Shaping a minibinder against a DUF5675 protein

A surface rich in aromatic side chains poses a double problem: its rings offer broad faces to cover, yet tyrosine, histidine and tryptophan also carry polar groups that are costly to bury without a partner. Here a helical, 83-residue minibinder meets such a surface on a DUF5675 domain-containing protein from Sphingobacteriaceae. All structures and outcomes are determined computationally rather than measured by experiment.

Target sequence: MKKIRIIRITKGKNSTLSHLYFEQRFLSYLLEDRMSTKKEAGLTCIPDGNYELCLNTTAPMNVRYQQRFPTLHKGMLEVTGIPNFKGVFLHIGNNFKDTKGCPLTGHYWLKAGEDFQVCQSAFAYLQVYPILLSVLRKEGKCSLSVIDQTEGDMIWT

Starting binder: QLSKKEIKELKELALKLGDEIIEIYKKNDGSEKKSEKELRKFYKKHKKDIKKLVEFFQKNQPKDEELMNAAHLLKMLFFYLTQ

Predicted structure:
């Protein structure tokens, strides 16, 4: 069941602008690291593929999010099932330097030189989180696809 | 049924109004709370146009990223201020 989709739309020099969908509903923009066929820890986004979203209550990031959102936070939204990737969360941040391989939520985007940045990241996160949390609490996990729809020459040719 | 010219005018209006929303956010350091009064005033001023654009984008998904950016901002403003 492919309920969640991350669709990669446009590449920057060090960043990828993506869309986050739940079923047919656009939820937010995502900012990801640059695409590469070779994993570079903290510098490249996860590969295209089929994964799962799960609730993570044990990672250290939970402490910061519990303090920031004490009534909302019930665990981090973790993308799991990625070969050789651990600790990939949907989280808050504005540019590729904040991501370290994680997708960052955004309410809108702007260009910053040859890269994208997302804006109102926390606001977007607060719109997305309750929707995805509700699904995870009901079903335990949720299918997630990462799909490349960018144009032009691929970086890893 | 909308003409090609009317569609172009709607898209241009969406981009203009989207940019104005972004400027309101920028003036208020990205704070939704600080932006709320200006956003309500903006909505009242452009109410008919925003409703028309939201209805248009519900039936005609944007294929351009800048238009998508604007459409999303307009939809969020519309649904939050009419609840």
């Amino acid at each position: 069941m492919k309920k969640i989709r991350i669709i990669r739309i446009t590449k920057g020099k060090n960043s990828t602008l993506s869309h986050l969908y739940f079923e047919q509903r656009f939820l937010s923009y995502l900012l990801e690291d640059r695409m590469s066929t070779k994993k570079e820890a903290g510098l490249t986004c996860i590969p295209d593929g089929n994964y799962e979203l799960c609730l993570n209550t044990t990672a250290p990031m939970n402490v910061r999010y519990q303090q920031r959102f004490p009534t909302l936070h019930k665990g981090m939204l973790e993308v799991t099932g990625i070969p050789n990737f651990k600790g990939v969360f949907l989280h808050i941040g504005n540019n590729f330097k904040d991501t370290k391989g994680c997708p960052l939520t955004g309410h809108y985007w702007l260009k910053a030189g040859e890269d994208f940045q997302v804006c109102q990241s926390a606001f977007a996160y607060l719109q997305v989180y309750p929707i995805l949390l509700s699904v995870l609490r009901k079903e335990g996990k949720c299918s997630l696809s990462v799909i490349d729809q960018t144009e032009g020459d691929m970086i890893w040719t | 049924q909308l003409s090609k010219k009317e569609i172009k005018e709607l898209k241009e209006l969406a981009l203009k109004l989207g940019d104005e929303i972004i400027e309101i956010y920028k003036k208020n350091d990205g704070s939704e709370k600080k932006s709320e009064k200006e956003l309500r005033k903006f909505y009242k001023k452009h109410k008919k146009d925003i409703k028309k654009l939201v209805e248009f984008f519900q039936k005609n998904q944007p294929k351009d990223e800048e238009l998508m950016n604007a459409a999303h901002l307009l939809k969020m403003l519309f649904f939050y201020l009419t609840q």

Each candidate is made from, and compared with, the best design so far, called the template. Substitutions are always in the binder.

Q: What does M76→L do in helix 3?

A: The calculation disfavors it. Leucine keeps methionine's contacts with target H107 and F123 and trades Q127 for Q120, while binder I22 and Y25 lose packing. The shorter, branched side chain may seat the binder differently.

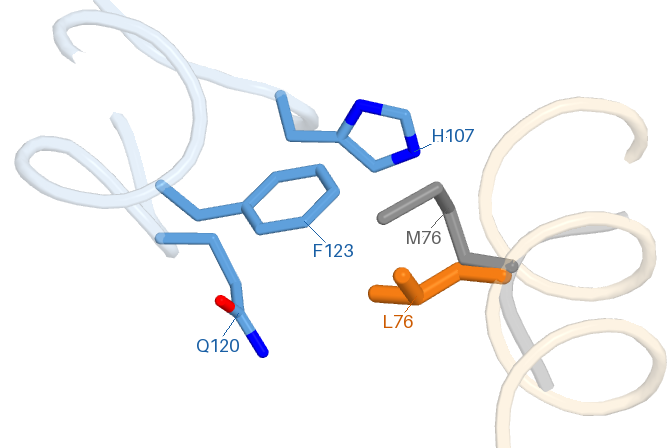
M76→L beside target H107, Q120 and F123, with the old side chain gray, the new one orange and target residues blue. Each close-up shows one of several predicted models, with close polar atoms joined by dashes; the text follows the consensus of the predictions, so the two can differ.

Q: How does N69→F fare in the same helix?

A: It is strongly disfavored. Asparagine lies against target Y108 and W109 and hydrogen-bonds to the W109 backbone. With phenylalanine, no reliable binding arrangement emerges, perhaps because the rigid ring cannot fit there.

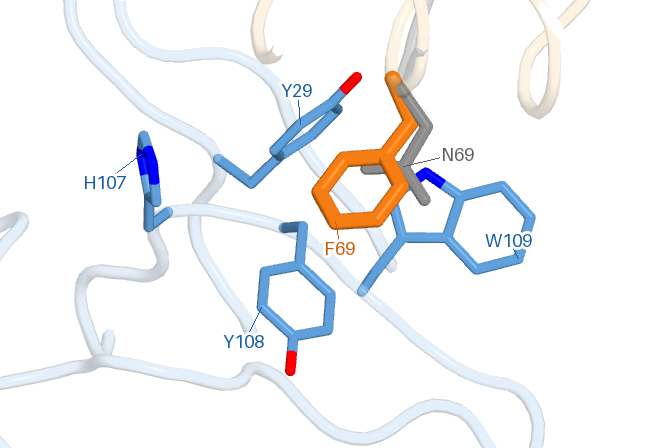
N69→F laid onto the template's pose, near target Y29, H107, Y108 and W109.

Q: What about E32→D + E65→I, in helices 2 and 3?

A: The modelled interaction gets weaker. Position 32 exchanges packing against target F123 for a hydrogen bond to Q120. Position 65 keeps target W109 and reaches M154, but loses I9 and its hydrogen bond to H19. This candidate cannot separate the two effects.

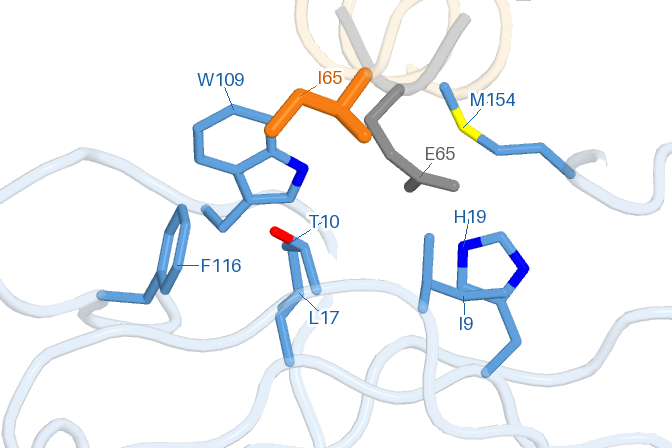
E65→I among target I9, H19, W109 and M154.

Q: What follows from M68→P in helix 3?

A: The calculation heavily disfavors it. Methionine rests on target H19 and F26, whereas the proline candidate cannot be placed with confidence. Proline lacks methionine's reach and may also distort the helix.

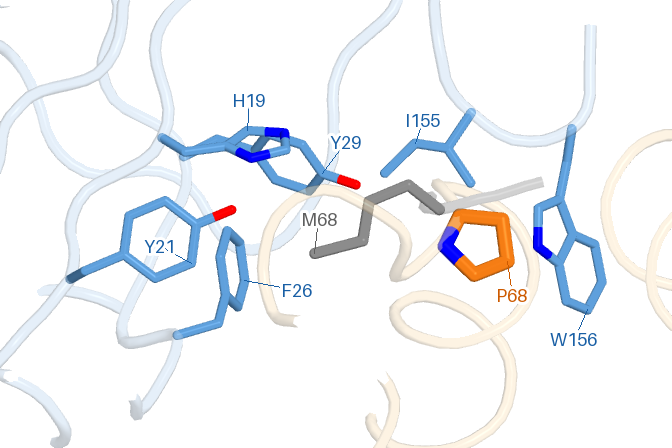
M68→P near target H19, F26 and Y29.

Q: How does D64→S + L73→I, in a loop and helix 3, compare?

A: The modelled interaction gets much stronger, and this becomes the template. Neither residue at 64 makes a lasting target contact, and isoleucine at 73 keeps target Y108 while leaving H107. Binder N69 and H72 gain hydrogen bonds to target W109 and Y29, respectively, and binder K26 meets target L110, though binder I22 and Y25 lose some packing. The gain may come from this wider adjustment, and neither substitution can take sole credit.

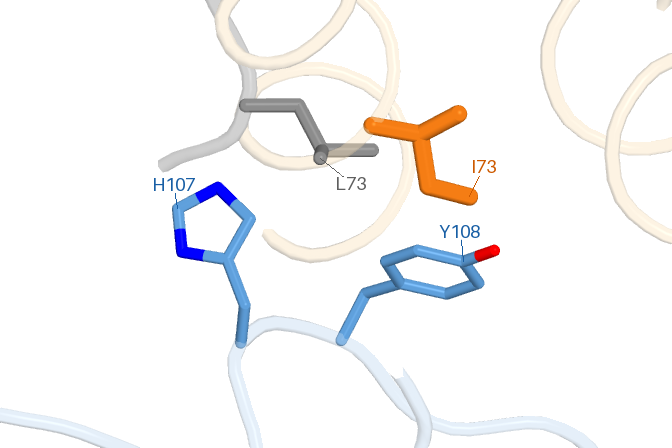
L73→I beside target H107 and Y108.

Q: What does M68→G do?

A: It is disfavored. Glycine gives up the packing against target H19 and F26 and only grazes Y29, while binder H72 loses its packing on target H107. The missing side chain probably leaves this patch uncovered.

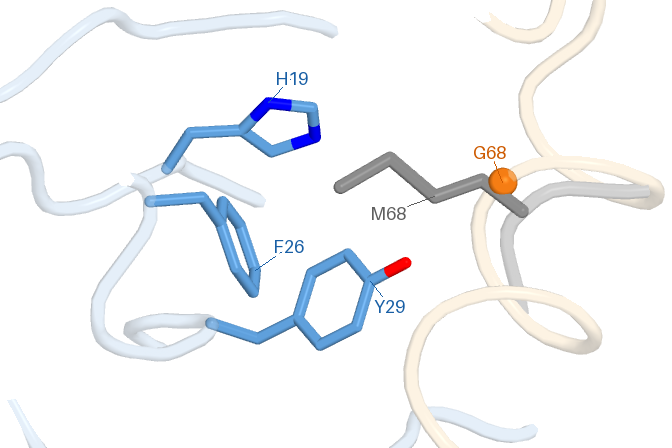
M68→G with target H19, F26 and Y29.

Q: And K63→P, in the loop before helix 3?

A: The modelled interaction weakens. Neither residue steadily touches the target, but binder K26 loses target L110 while binder Y25 gains a hydrogen bond to target Y108. The contacts offer no clear explanation.

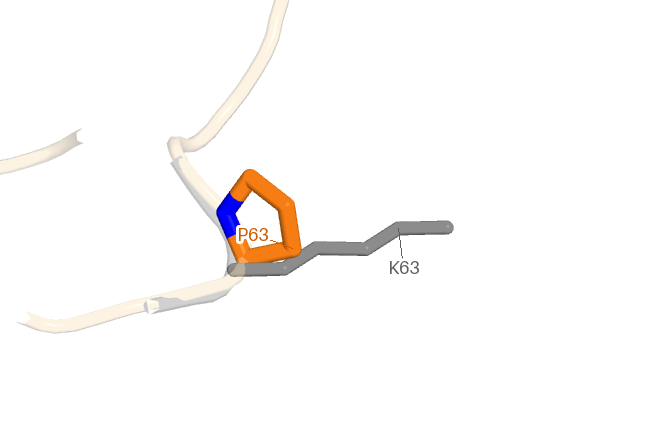
K63→P, with no target residue close enough to draw.

Q: What comes of K26→R + E65→K, in helices 1 and 3?

A: The calculation disfavors the pair. Arginine replaces packing on target L110 with a hydrogen bond to the K111 backbone. Lysine reverses the charge at 65 and leaves target H19 and W109 for T10. Either change could be responsible.

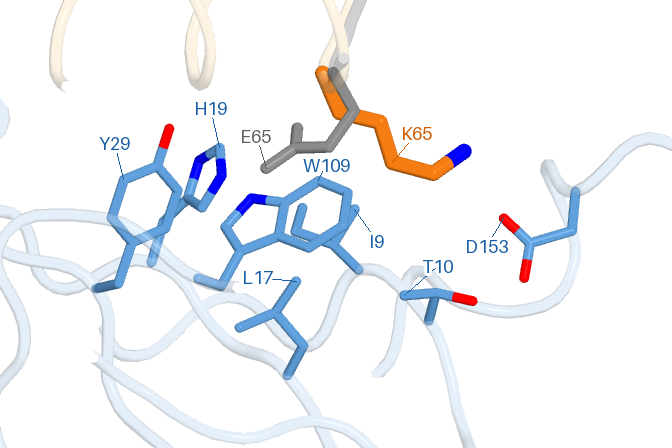
E65→K near target T10, H19 and W109.

Q: How does M76→E fare?

A: The modelled interaction becomes much weaker. Glutamate still touches target H107 and Q120, and even hydrogen-bonds to Q120, but loses Y108. That bond probably cannot repay the cost of stripping water from a charged group.

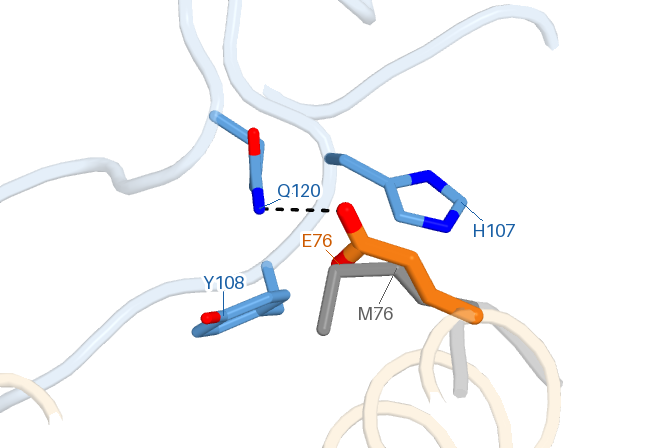
M76→E beside target H107, Y108 and Q120.

Q: What about E65→L + M68→I?

A: This pair is strongly disfavored. Leucine lies against target I9, T10 and W109 but cannot hydrogen-bond to H19. Isoleucine loses methionine's hold on target H19 and F26, merely brushing Y29 and W156, and binder N69 and H72 also lose contacts. The loss at 68 resembles that with glycine, although its share is not isolated here.

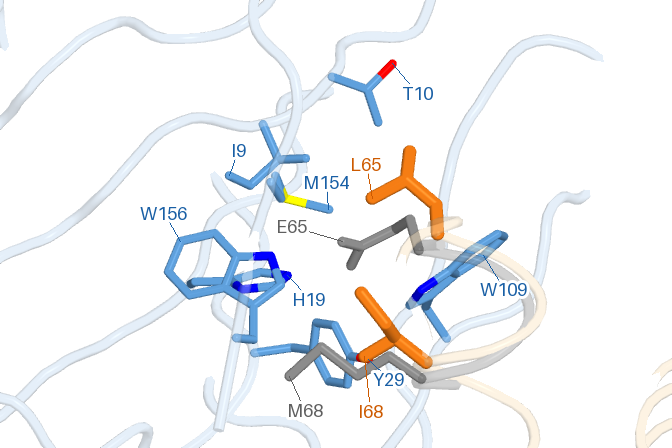
E65→L + M68→I among target I9, T10, H19, Y29, W109 and W156.

Q: What happens with E66→I + N69→M in helix 3?

A: The outcome is about level, so the template stays. Isoleucine turns a glancing contact with target W109 into packing on W109 and W156, with a hydrogen bond between its backbone and that of W156. Methionine loses asparagine's hydrogen bonds to target W109 but lies against Y29, Y108 and W109. The binder shifts, and new contacts may offset the lost bonds.

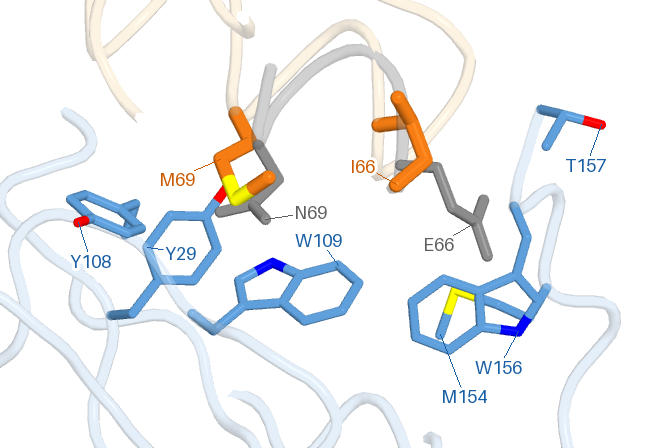
E66→I + N69→M with target Y29, Y108, W109 and W156.

Q: What does H72→N do in helix 3?

A: It sharply weakens the modelled interaction. Histidine nestles among target F26, Y29 and H107 and hydrogen-bonds to Y29, while asparagine retains only a backbone hydrogen bond to H107. The small amide apparently cannot replace a ring that is both a packing surface and a polar partner.

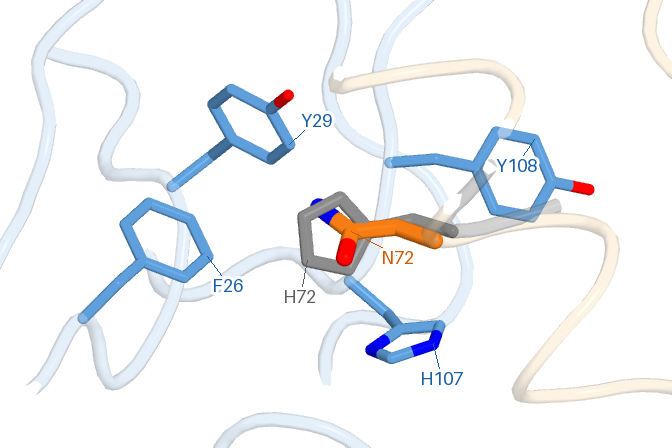
H72→N among target F26, Y29, H107 and Y108.

Q: How does M76→F compare?

A: The calculation favors it, and it joins the template. Phenylalanine keeps target H107 and Q120 and exchanges Y108 for F123. Since leucine also reaches F123 yet is disfavored in the starting design, the ring's size and flat face probably matter more than hydrophobicity alone.

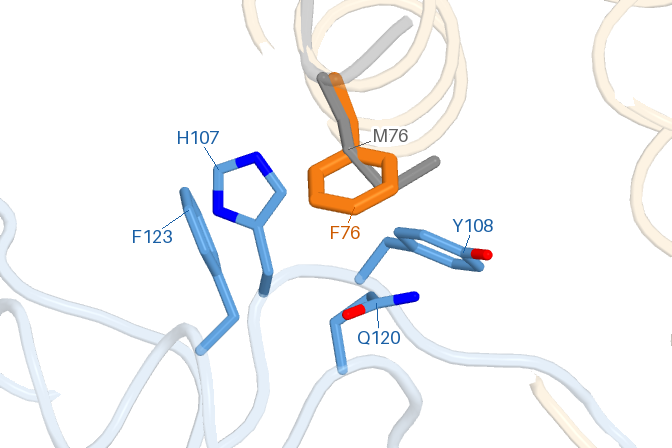
M76→F beside target H107, Y108, Q120 and F123.

Q: What follows from E65→A?

A: The modelled interaction hardly changes, and glutamate stays. Alanine loses the hydrogen bond to target H19 and the contact with M154, and only skims W109. Losing that bond is therefore unlikely, by itself, to explain the earlier pairs involving position 65.

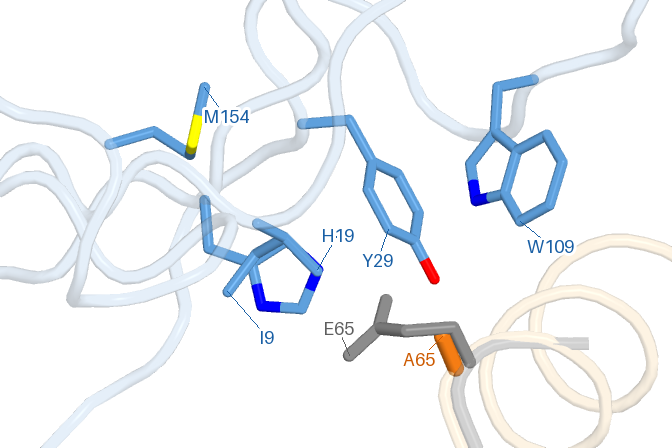
E65→A near target H19, W109 and M154.

Q: And D19→E, in helix 1?

A: The calculation shows no real preference, leaving the template as it is. The charge is preserved, and neither side chain has a lasting target contact.

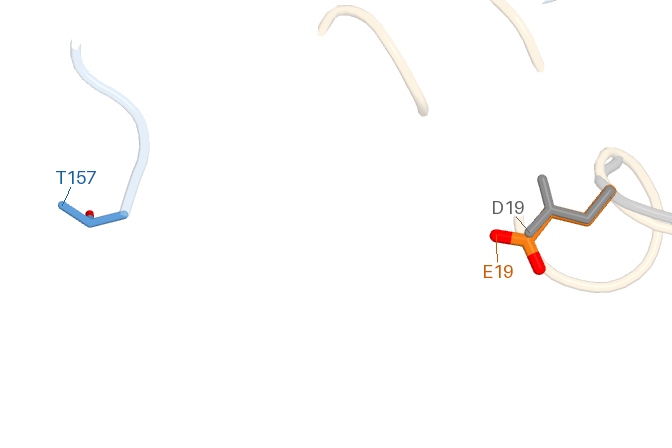
D19→E with target T157.

Q: What does E32→D do on its own?

A: The modelled interaction gets stronger, and the substitution is kept. Like glutamate, aspartate lies against target Q120 and hydrogen-bonds to its backbone, but it also bonds to the Q120 side chain and touches C119. Binder G30 gains a backbone hydrogen bond to target Q117 and binder F76 reaches target Y108, though binder H72 loses its backbone bond to target H107. The shorter acid seems to fit this spot more closely. That casts suspicion on E65→I in the earlier pair, although the template has since changed.

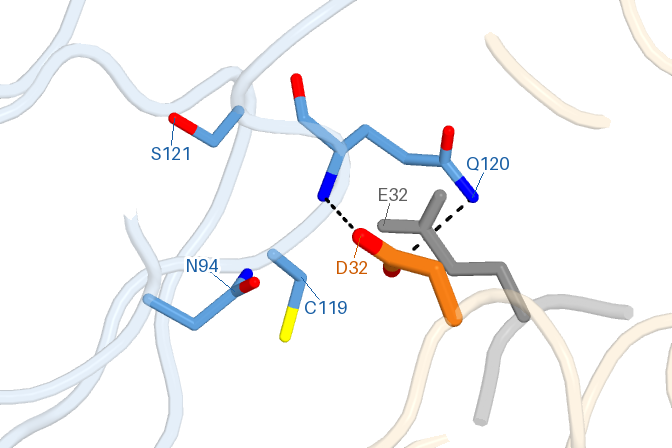
E32→D beside target N94, C119, Q120 and S121.

The best design overall carries E32→D + D64→S + L73→I + M76→F, and the calculation strongly favors it over the start.

Final binder: QLSKKEIKELKELALKLGDEIIEIYKKNDGSDKKSEKELRKFYKKHKKDIKKLVEFFQKNQPKSEELMNAAHILKFLFFYLTQ

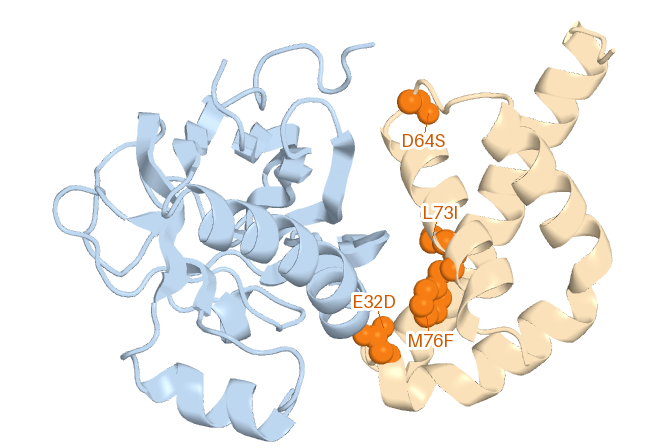
The final complex, with the target pale blue, the binder pale orange and the side chains that differ from the start as orange spheres.

The predictions favor a binder whose third helix covers the target's aromatic rings while satisfying their polar groups. That means a long, flexible methionine at 68 for target H19 and F26, a histidine at 72 for target F26, Y29 and H107, and a phenylalanine at 76 for target H107, Y108 and F123. Asparagine at 69 supplies hydrogen bonds to target W109, though methionine is tolerated alongside E66→I. Isoleucine at 73, against target Y108, is favored together with serine at 64. Beyond this helix, a short acid at 32 suits target Q120, and binder I22, Y25 and K26 line the target strand from Y108 to K111.

The predictions argue against proline or glycine at 68, proline at 63, phenylalanine at 69, a small amide at 72, and leucine or a negative charge at 76. Position 65 accepts glutamate or alanine, while isoleucine, leucine and lysine there appear only in disfavored pairs.